The target was a DUF2188 domain-containing protein from Caulobacteraceae, and the sequence used may be just one domain of it. Its binding site lay along a helical stretch that mixes arginines with hydrophobic side chains, and extended onto neighbouring strands and a loop.

Target sequence: MQKLFEIVPRRGAWDVVHNHVGFRRYPEKREAIRVALLLGRMQLRLADEAEVVLRDGSGAPRARRHYSPDGGQGLQH

The starting binder was an antibody Fv: VH: QVQLVQSGAEVKKPGSSVKVSCKTSGGTFSYYIINWVRQAPGQGPEWMGRVLVLLGSANYAQKFQGRITITADKSTSTAYMELSSLTSEDTAIYYCARIAFLSRDYNKEYWGQGTLVTVSS VL: QSVLTQPPSASGTPGQRVTISCSGSSSNFGGIDINWYQHLPGTAPKLLMSSEGSRASGVPARFSGSKSGTSASLAISGLRSEDEADYYCASNDYFKETTVFGGGTKLTVL

Folding the sequences together gives this model.
């Protein structure tokens, strides 16, 4: 099962969102990105696929990263 | 008192490998990222790679992919960088640098003293 | 491979303002920050500015930074002889988890 983690800007801060649950807020973008990538990478240890998506204020994807147990970690845009 | 103490200078022959250590003190080692940067004579700094200590996961500059390995030993609070298939172009001072993974200390970056590696016949 | 372009040299006289530019080719700045380093011979690089223009601890306020699109600038006001050094920009791509340094700018204080 592929897990999805999203980084979204909200009210002057940055949220990490997973399945509408486990939501956390960070004051800085780089913090939220680092946490989301950590969570995505941890899914490999559970033999799960993961995708991490950075979204802008309109909800558009600005950067993506995919984690696959057999494919490593590729940057996608 | 944050300190990053690196292993001593090394002289290596072409085709061999070098492993540089970086022992850290101060703070909780698992909370850090250790970057490795080198600087050859007359050149600017060159980022080689990093390790996220918590997971032991590393990322490398494409130039070094295939001949670099960066690791961390939590029990000794020491990071390592190993570079194989050395050539004279690898002669440089090698630095480790510590950055907090999460923290209000983003503006605090601590560097080791540097390790001179000389590659010559 | 990202390339960061800096002018190879810059100069100014004491008391004046100098600006050092850094330009990259990446079209996506959403996950990228630009840092600035001061480098003196025989020492490790010293961080001056971290992400989006924040000064590192202990760096004088006369150092400032800005970023626009794929470009960044370091400004040094009230130039002093001790500011004579090499200055490097570095891009941090948080999604690739990689860093690239610029070629450097040698600042001479006349």
């Amino acid at each position: 099962m592929q897990k999805l983690f999203e980084i979204v800007p909200r009210r002057g801060a940055w949220d990490v969102v997973h399945n509408h649950v486990g939501f956390r807020r960070y004051p800085e973008k780089r913090e939220a990105i680092r946490v989301a990538l950590l969570l995505g990478r941890m899914q490999l240890r559970l033999a799960d696929e993961a995708e991490v998506v950075l979204r802008d204020g309109s909800g558009a994807p600005r950067a993506r990263r995919h984690y696959s147990p057999d494919g490593g970690q590729g940057l996608q845009h | 008192q944050v300190q990053l103490v690196q292993s001593g200078a090394e002289v290596k022959k072409p085709g061999s490998s070098v492993k540089v250590s970086c022992k850290t003190s101060g703070g909780t080692f698992s909370y850090y990222i250790i970057n490795w940067v080198r600087q050859a004579p007359g050149q600017g700094p060159e980022w080689m790679g990093r390790v996220l200590v918590l997971l032991g996961s590393a990322n490398y500059a494409q130039k070094f992919q295939g001949r670099i390995t960066i690791t961390a030993d939590k029990s000794t609070s020491t990071a390592y960088m190993e570079l194989s298939s050395l050539t004279s172009e690898d002669t440089a001072i090698y630095y480790c640098a510590r950055i907090a993974f999460l923290s209000r200390d983003y503006n605090k970056e601590y560097w080791g003293q540097g390790t001179l590696v000389t590659v010559s016949s | 491979q990202s390339v960061l372009t800096q002018p190879p040299s810059a100069s100014g006289t004491p008391g004046q303002r100098v600006t050092i530019s850094c330009s990259g080719s990446s079209s996506n700045f959403g996950g990228i920050d630009i840092n600035w380093y001061q480098h003196l011979p025989g020492t490790a690089p010293k961080l001056l500015m971290s992400s989006e223009g924040s000064r590192a601890s202990g760096v004088p306020a006369r150092f400032s930074g800005s970023k626009s699109g794929t470009s960044a600038s370091l400004a040094i006001s009230g130039l002093r002889s001790e500011d004579e050094a090499d200055y490097y920009c570095a891009s941090n791509d948080y999604f690739k988890e990689t860093t690239v340094f610029g070629g450097g700018t040698k600042l001479t204080v006349l």

Numbering runs sequentially along each chain, with no antibody scheme applied. Every structure here, and every gain, loss or tie, was computed rather than measured. Each round began from the parent sequence, meaning the best design so far.

Round 1 combined heavy F101L with light G30T. Heavy F101, in CDR-H3, had rested against target R34 and L38, while light G30, in CDR-L1, had made a backbone hydrogen bond to target K29. Predicted affinity fell sharply, and the variant could not be placed reliably on the target. Leucine may have been a poor substitute for the flat ring, or threonine may have strained a backbone shape suited to glycine.

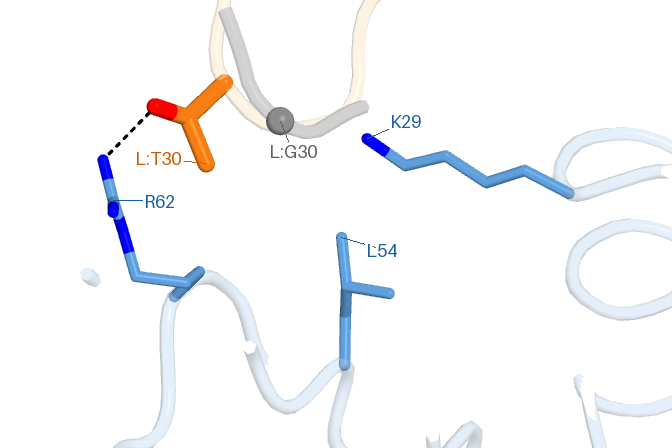
Light G30T near target K29, L54 and R62, with the old side chain gray, the new one orange and target residues blue. Dashes in these pictures mark polar contacts in a single prediction; the text counts only contacts that most of the models share.

Round 2 introduced lysines through light S51K and E97K. The serine had touched target R30, and the glutamate, in CDR-L3, had formed salt bridges with target R41 and R65. The pair came out behind in the prediction, with no dependable binding geometry. Both mutations put positive charge where target arginines had been close, so repulsion was a likely cause.

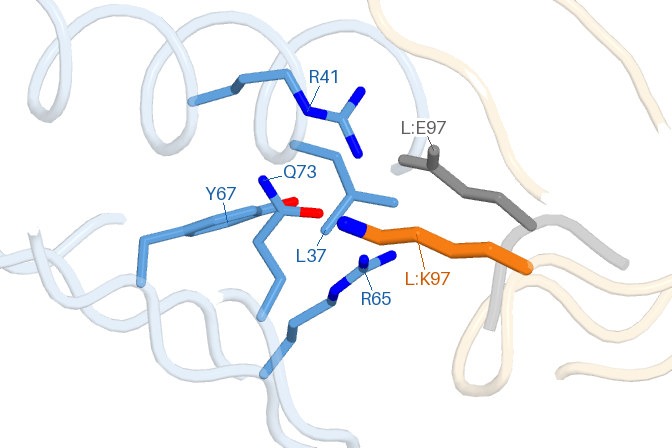
Light E97K, overlaid on the parent's pose, with target L37, R41 and R65.

In round 3, heavy L54G accompanied light G30A. Heavy L54, in CDR-H2, had packed against target L38, and light G30 had its backbone bond to target K29. This variant underperformed in silico and gave no trustworthy complex. Lost hydrophobic contact could explain that, as could a need for glycine at light 30.

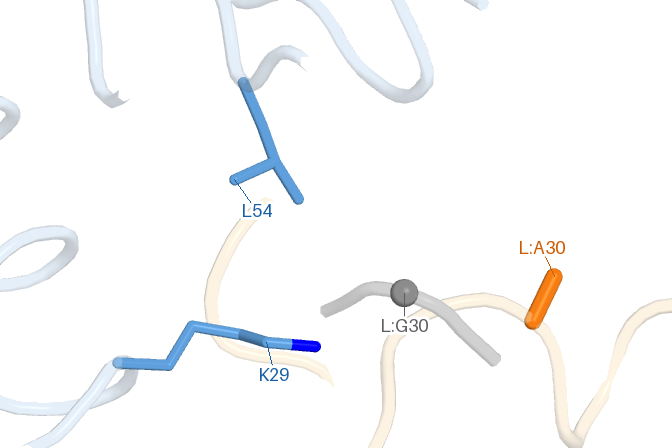
Light G30A, superposed on the parent's pose, beside target K29 and L54.

Round 4 tested light S50K, at a framework serine that had only grazed target R30. It came out far behind in the prediction, and its placement was uncertain. A long, positive side chain probably sat badly so near the arginine, even though the serine had made little contact.

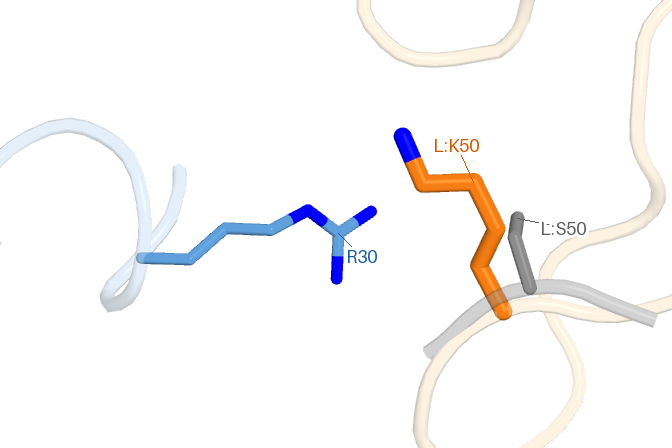
Light S50K and target R30.

Round 5 paired heavy F101Y with light F95G. Heavy F101 had lain on target R34 and L38. Light F95, in CDR-L3, had nestled among target I33, L37, V52, L54, A63, R64, R65 and L75, with a backbone hydrogen bond to R65. Predicted affinity fell steeply, and no convincing complex emerged. Removing the ring between helix and strands was the likelier cause, although the added hydroxyl at heavy 101 may also have contributed.

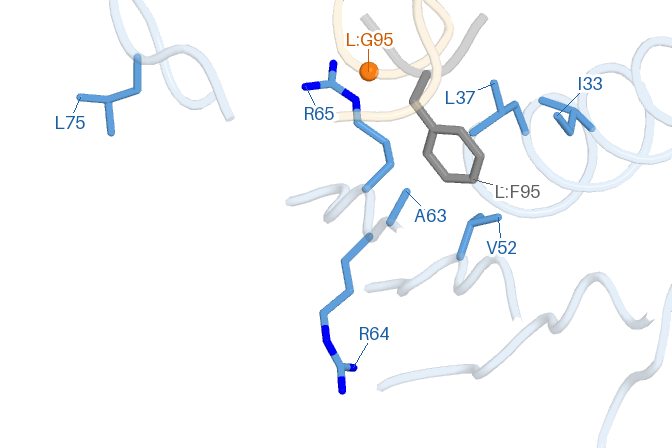
Light F95G among target I33, L37, V52, A63 and R65.

The mutation in round 6 was heavy S57L, at a CDR-H2 serine that had leaned on target R41 and hydrogen-bonded to it. The design underperformed badly in silico, leaving its orientation unresolved. Leucine's side chain cannot make that bond and may have been too bulky beside the arginine.

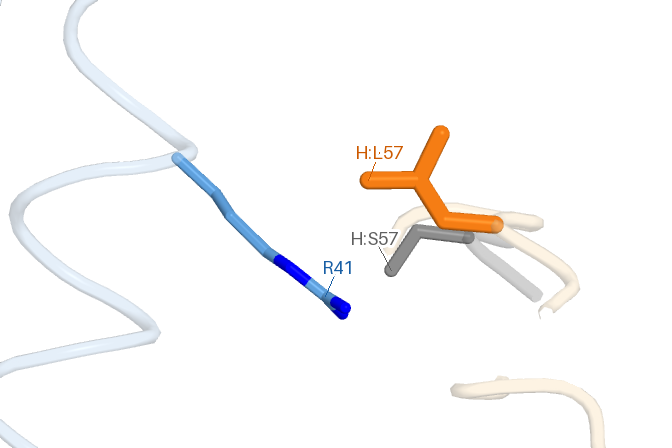
Heavy S57L next to target R41.

Round 7, still working from the starting design, made heavy I99E and light N92E. The isoleucine had only brushed target R34, and the asparagine had no consistent target contact. Predicted affinity rose, and both mutations entered the parent sequence. Heavy E99 formed salt bridges with target R30 and R34, and light E92 with R34. This charge pairing apparently outweighed some costs: heavy R50 now sat near the like-charged target R34, heavy L55 lost its packing on target M42 and R45, and heavy S57 lost its packing on target R41. Neither glutamate was tested alone.

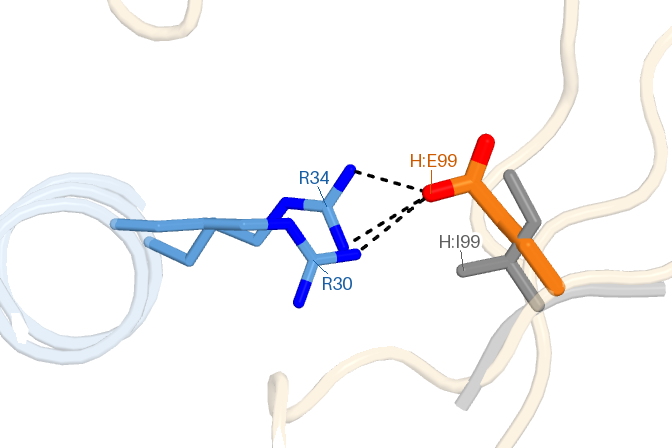
Heavy I99E with target R30 and R34.

Round 8 brought heavy S103Y and light E97W. The serine had made glancing contact with target E31, while the glutamate had touched target L37 and bridged to R41 and R65. The result came out far behind in the prediction, without a credible binding mode. Losing the salt bridges was a plausible reason, though either large ring might also have crowded the interface.

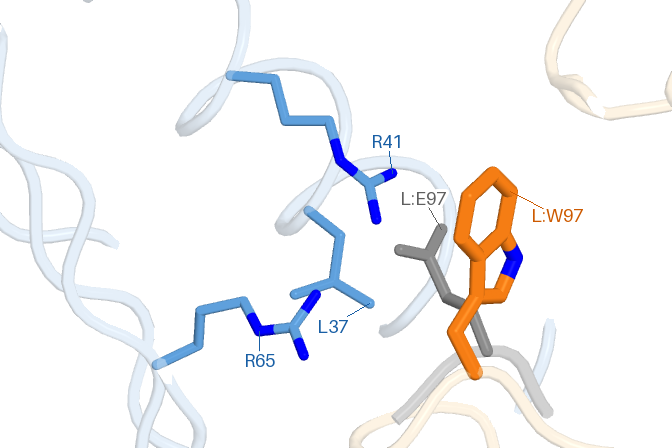
Light E97W with target L37, R41 and R65.

Round 9 altered CDR-L3 through light F95L and E97I. The phenylalanine had filled its pocket, which now included target I7, and the glutamate had paired with target R41 and R65. There was a large fall in predicted affinity, and the contacts could not be assigned with confidence. Leucine probably filled the pocket less well, and isoleucine offered the arginines no countercharge.

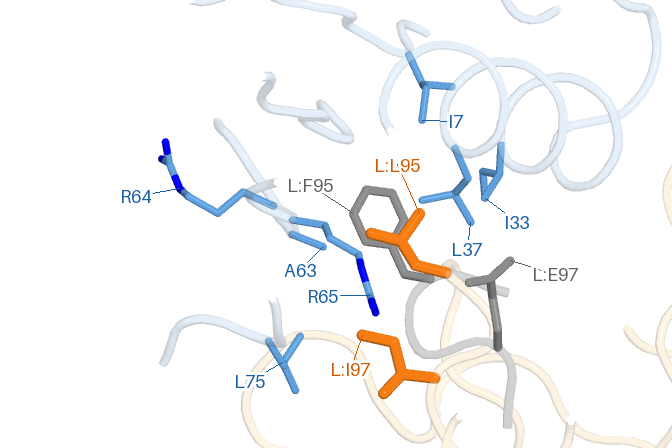
Light F95L and E97I amid target I7, I33, L37 and R65.

In round 10, light F95Y alone added a hydroxyl to the ring lodged between target I33, L37 and the strands. It underperformed severely in silico, with no reliable docked arrangement. The largely hydrophobic pocket seemed to lack either room or a partner for the hydroxyl.

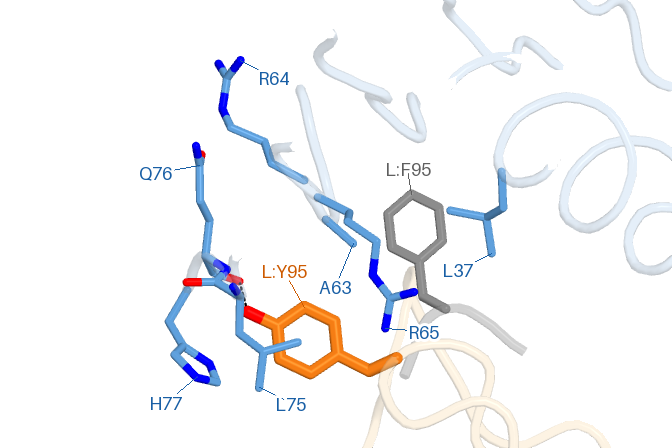
Light F95Y near target L37, A63, R64, R65 and L75.

Round 11 replaced the same pocket-filling residue, through light F95H. Predicted affinity again fell a long way, and the binding geometry was unclear. Histidine is smaller and more polar, so this result and the tyrosine one suggested that the pocket needed phenylalanine's size and hydrophobicity, beyond simply an aromatic ring.

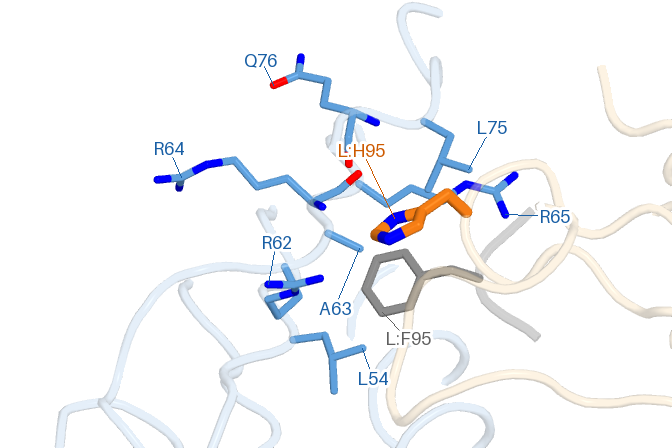
Light F95H, laid onto the parent's pose, with target L54, A63, R64 and R65.

Round 12 joined heavy S103N to light K96R. The serine had skimmed target E31, and the lysine had rested on target L75. Predicted affinity held about level, so the parent sequence stayed. Both new residues kept the old contacts, as might be expected of mild substitutions at peripheral positions.

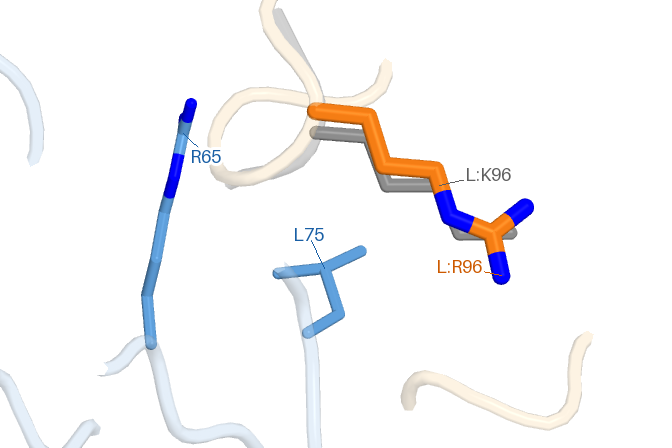
Light K96R beside target R65 and L75.

Round 13 changed CDR-L1 with light F29S and G31A. The phenylalanine had no persistent target contact, and the glycine had lightly touched target I33 and L54. The variant came out ahead in the prediction and became the parent sequence. Light S29 still made no steady contact, and light A31 only grazed target L54. Farther away, heavy L55 gained packing on target M42 and a backbone hydrogen bond to R45. The local contacts did not explain the gain, though the Fv may have settled a little differently.

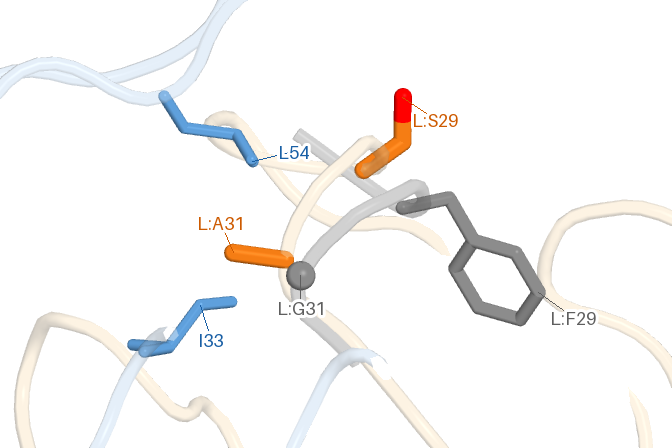
Light G31A and F29S with target I33 and L54.

Round 14 tried heavy L102Y with light Y94P. The leucine had contacted target E31 and V35, and the tyrosine target R30 and I33. The pair roughly tied with the parent sequence in silico and was not kept. Heavy Y102 retained only target V35, and light P94 only target I33. Light D33 and E92 gained salt bridges to target R30, and heavy R50 no longer crowded target R34, but light F95 lost target I7 and light E97 lost target L37. These gains and losses may have cancelled.

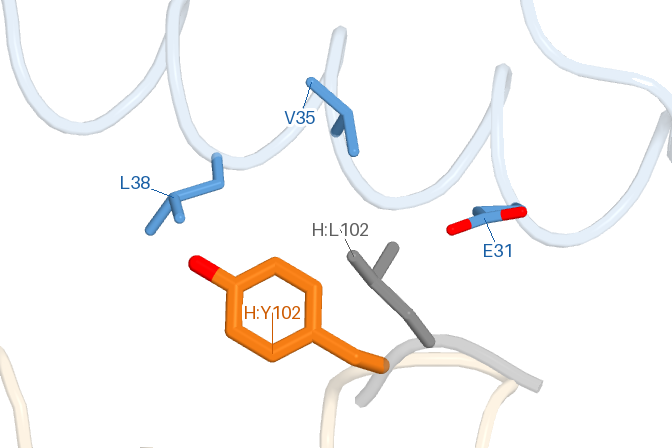
Heavy L102Y with target E31, V35 and L38.

Round 15 made heavy S57T and K108R. The serine had lain against target R41, while the lysine had no regular target contact. Predicted affinity was essentially unchanged, and neither mutation was carried forward. Heavy T57 still touched target R41, and heavy R108 found no steady partner. Set beside the earlier leucine, this suggested that heavy 57 suited a small polar residue.

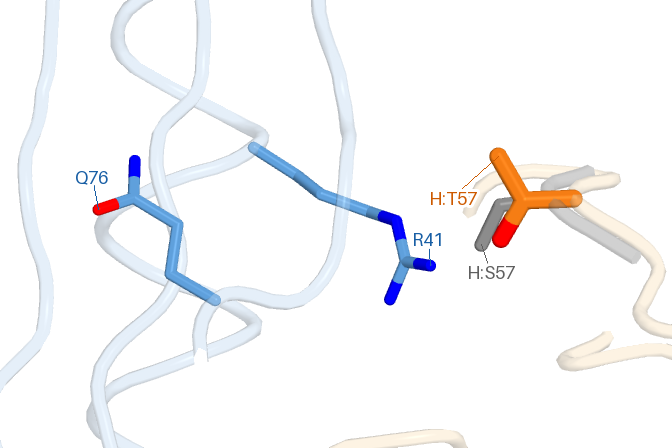
Heavy S57T near target R41 and Q76.

Round 16 tested light Y94L alone, replacing the tyrosine that had packed against target R30 and I33. It outperformed the parent sequence in silico and was adopted. Leucine kept both contacts, and target R30 gained salt bridges to light D33 and E92 while regaining the one to heavy E99. Removing the bulky ring probably let the arginine reach these acids. The light-chain bridges had also appeared with proline, but that variant gave up packing on target R30 and elsewhere, and carried a second mutation.

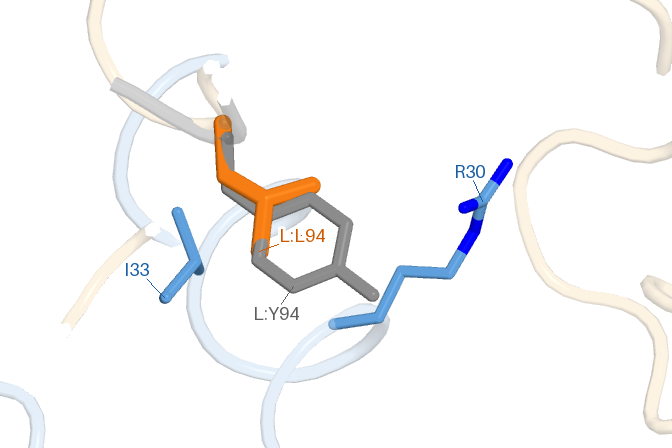
Light Y94L with target R30 and I33.

The best design overall was the one from round 16, carrying heavy I99E and light F29S, G31A, N92E and Y94L. It came out far ahead of the start in the prediction, with a confidently modelled interface.

Final sequence: VH: QVQLVQSGAEVKKPGSSVKVSCKTSGGTFSYYIINWVRQAPGQGPEWMGRVLVLLGSANYAQKFQGRITITADKSTSTAYMELSSLTSEDTAIYYCAREAFLSRDYNKEYWGQGTLVTVSS VL: QSVLTQPPSASGTPGQRVTISCSGSSSNSGAIDINWYQHLPGTAPKLLMSSEGSRASGVPARFSGSKSGTSASLAISGLRSEDEADYYCASEDLFKETTVFGGGTKLTVL

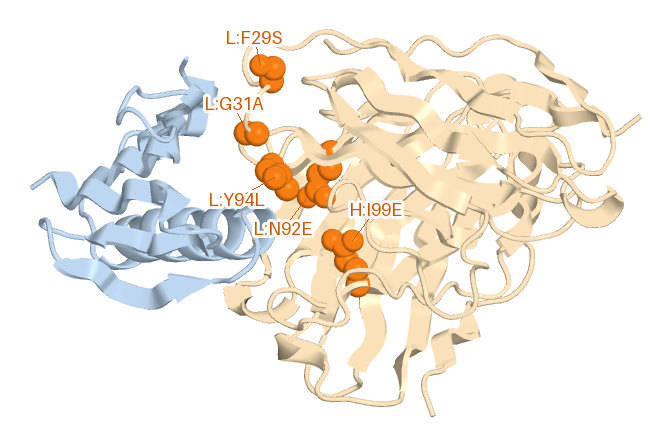
The whole final complex, with the target pale blue, the binder pale orange and side chains that differ from the start as orange spheres.

The predictions favored a binder that met this target's arginines with acids and covered the hydrophobic surface between them. Glutamates at heavy 99 and light 92 paired with target R30 and R34, light D33 joined them at R30, and light E97 engaged target R41 and R65. The clearest preference was for phenylalanine at light 95, in the pocket between helix and strands, with leucine favored over tyrosine next door at light 94. Hydrophobic side chains at heavy 54, 55, 101 and 102 covered the helix around target V35, L38 and M42, and a small polar residue suited heavy 57.

The predictions disfavored polar rings at light 95, leucine at heavy 57 and added lysines near the target's arginines. They also leaned toward keeping light G30 and E97 and heavy L54 and F101, although those were only ever changed alongside another mutation.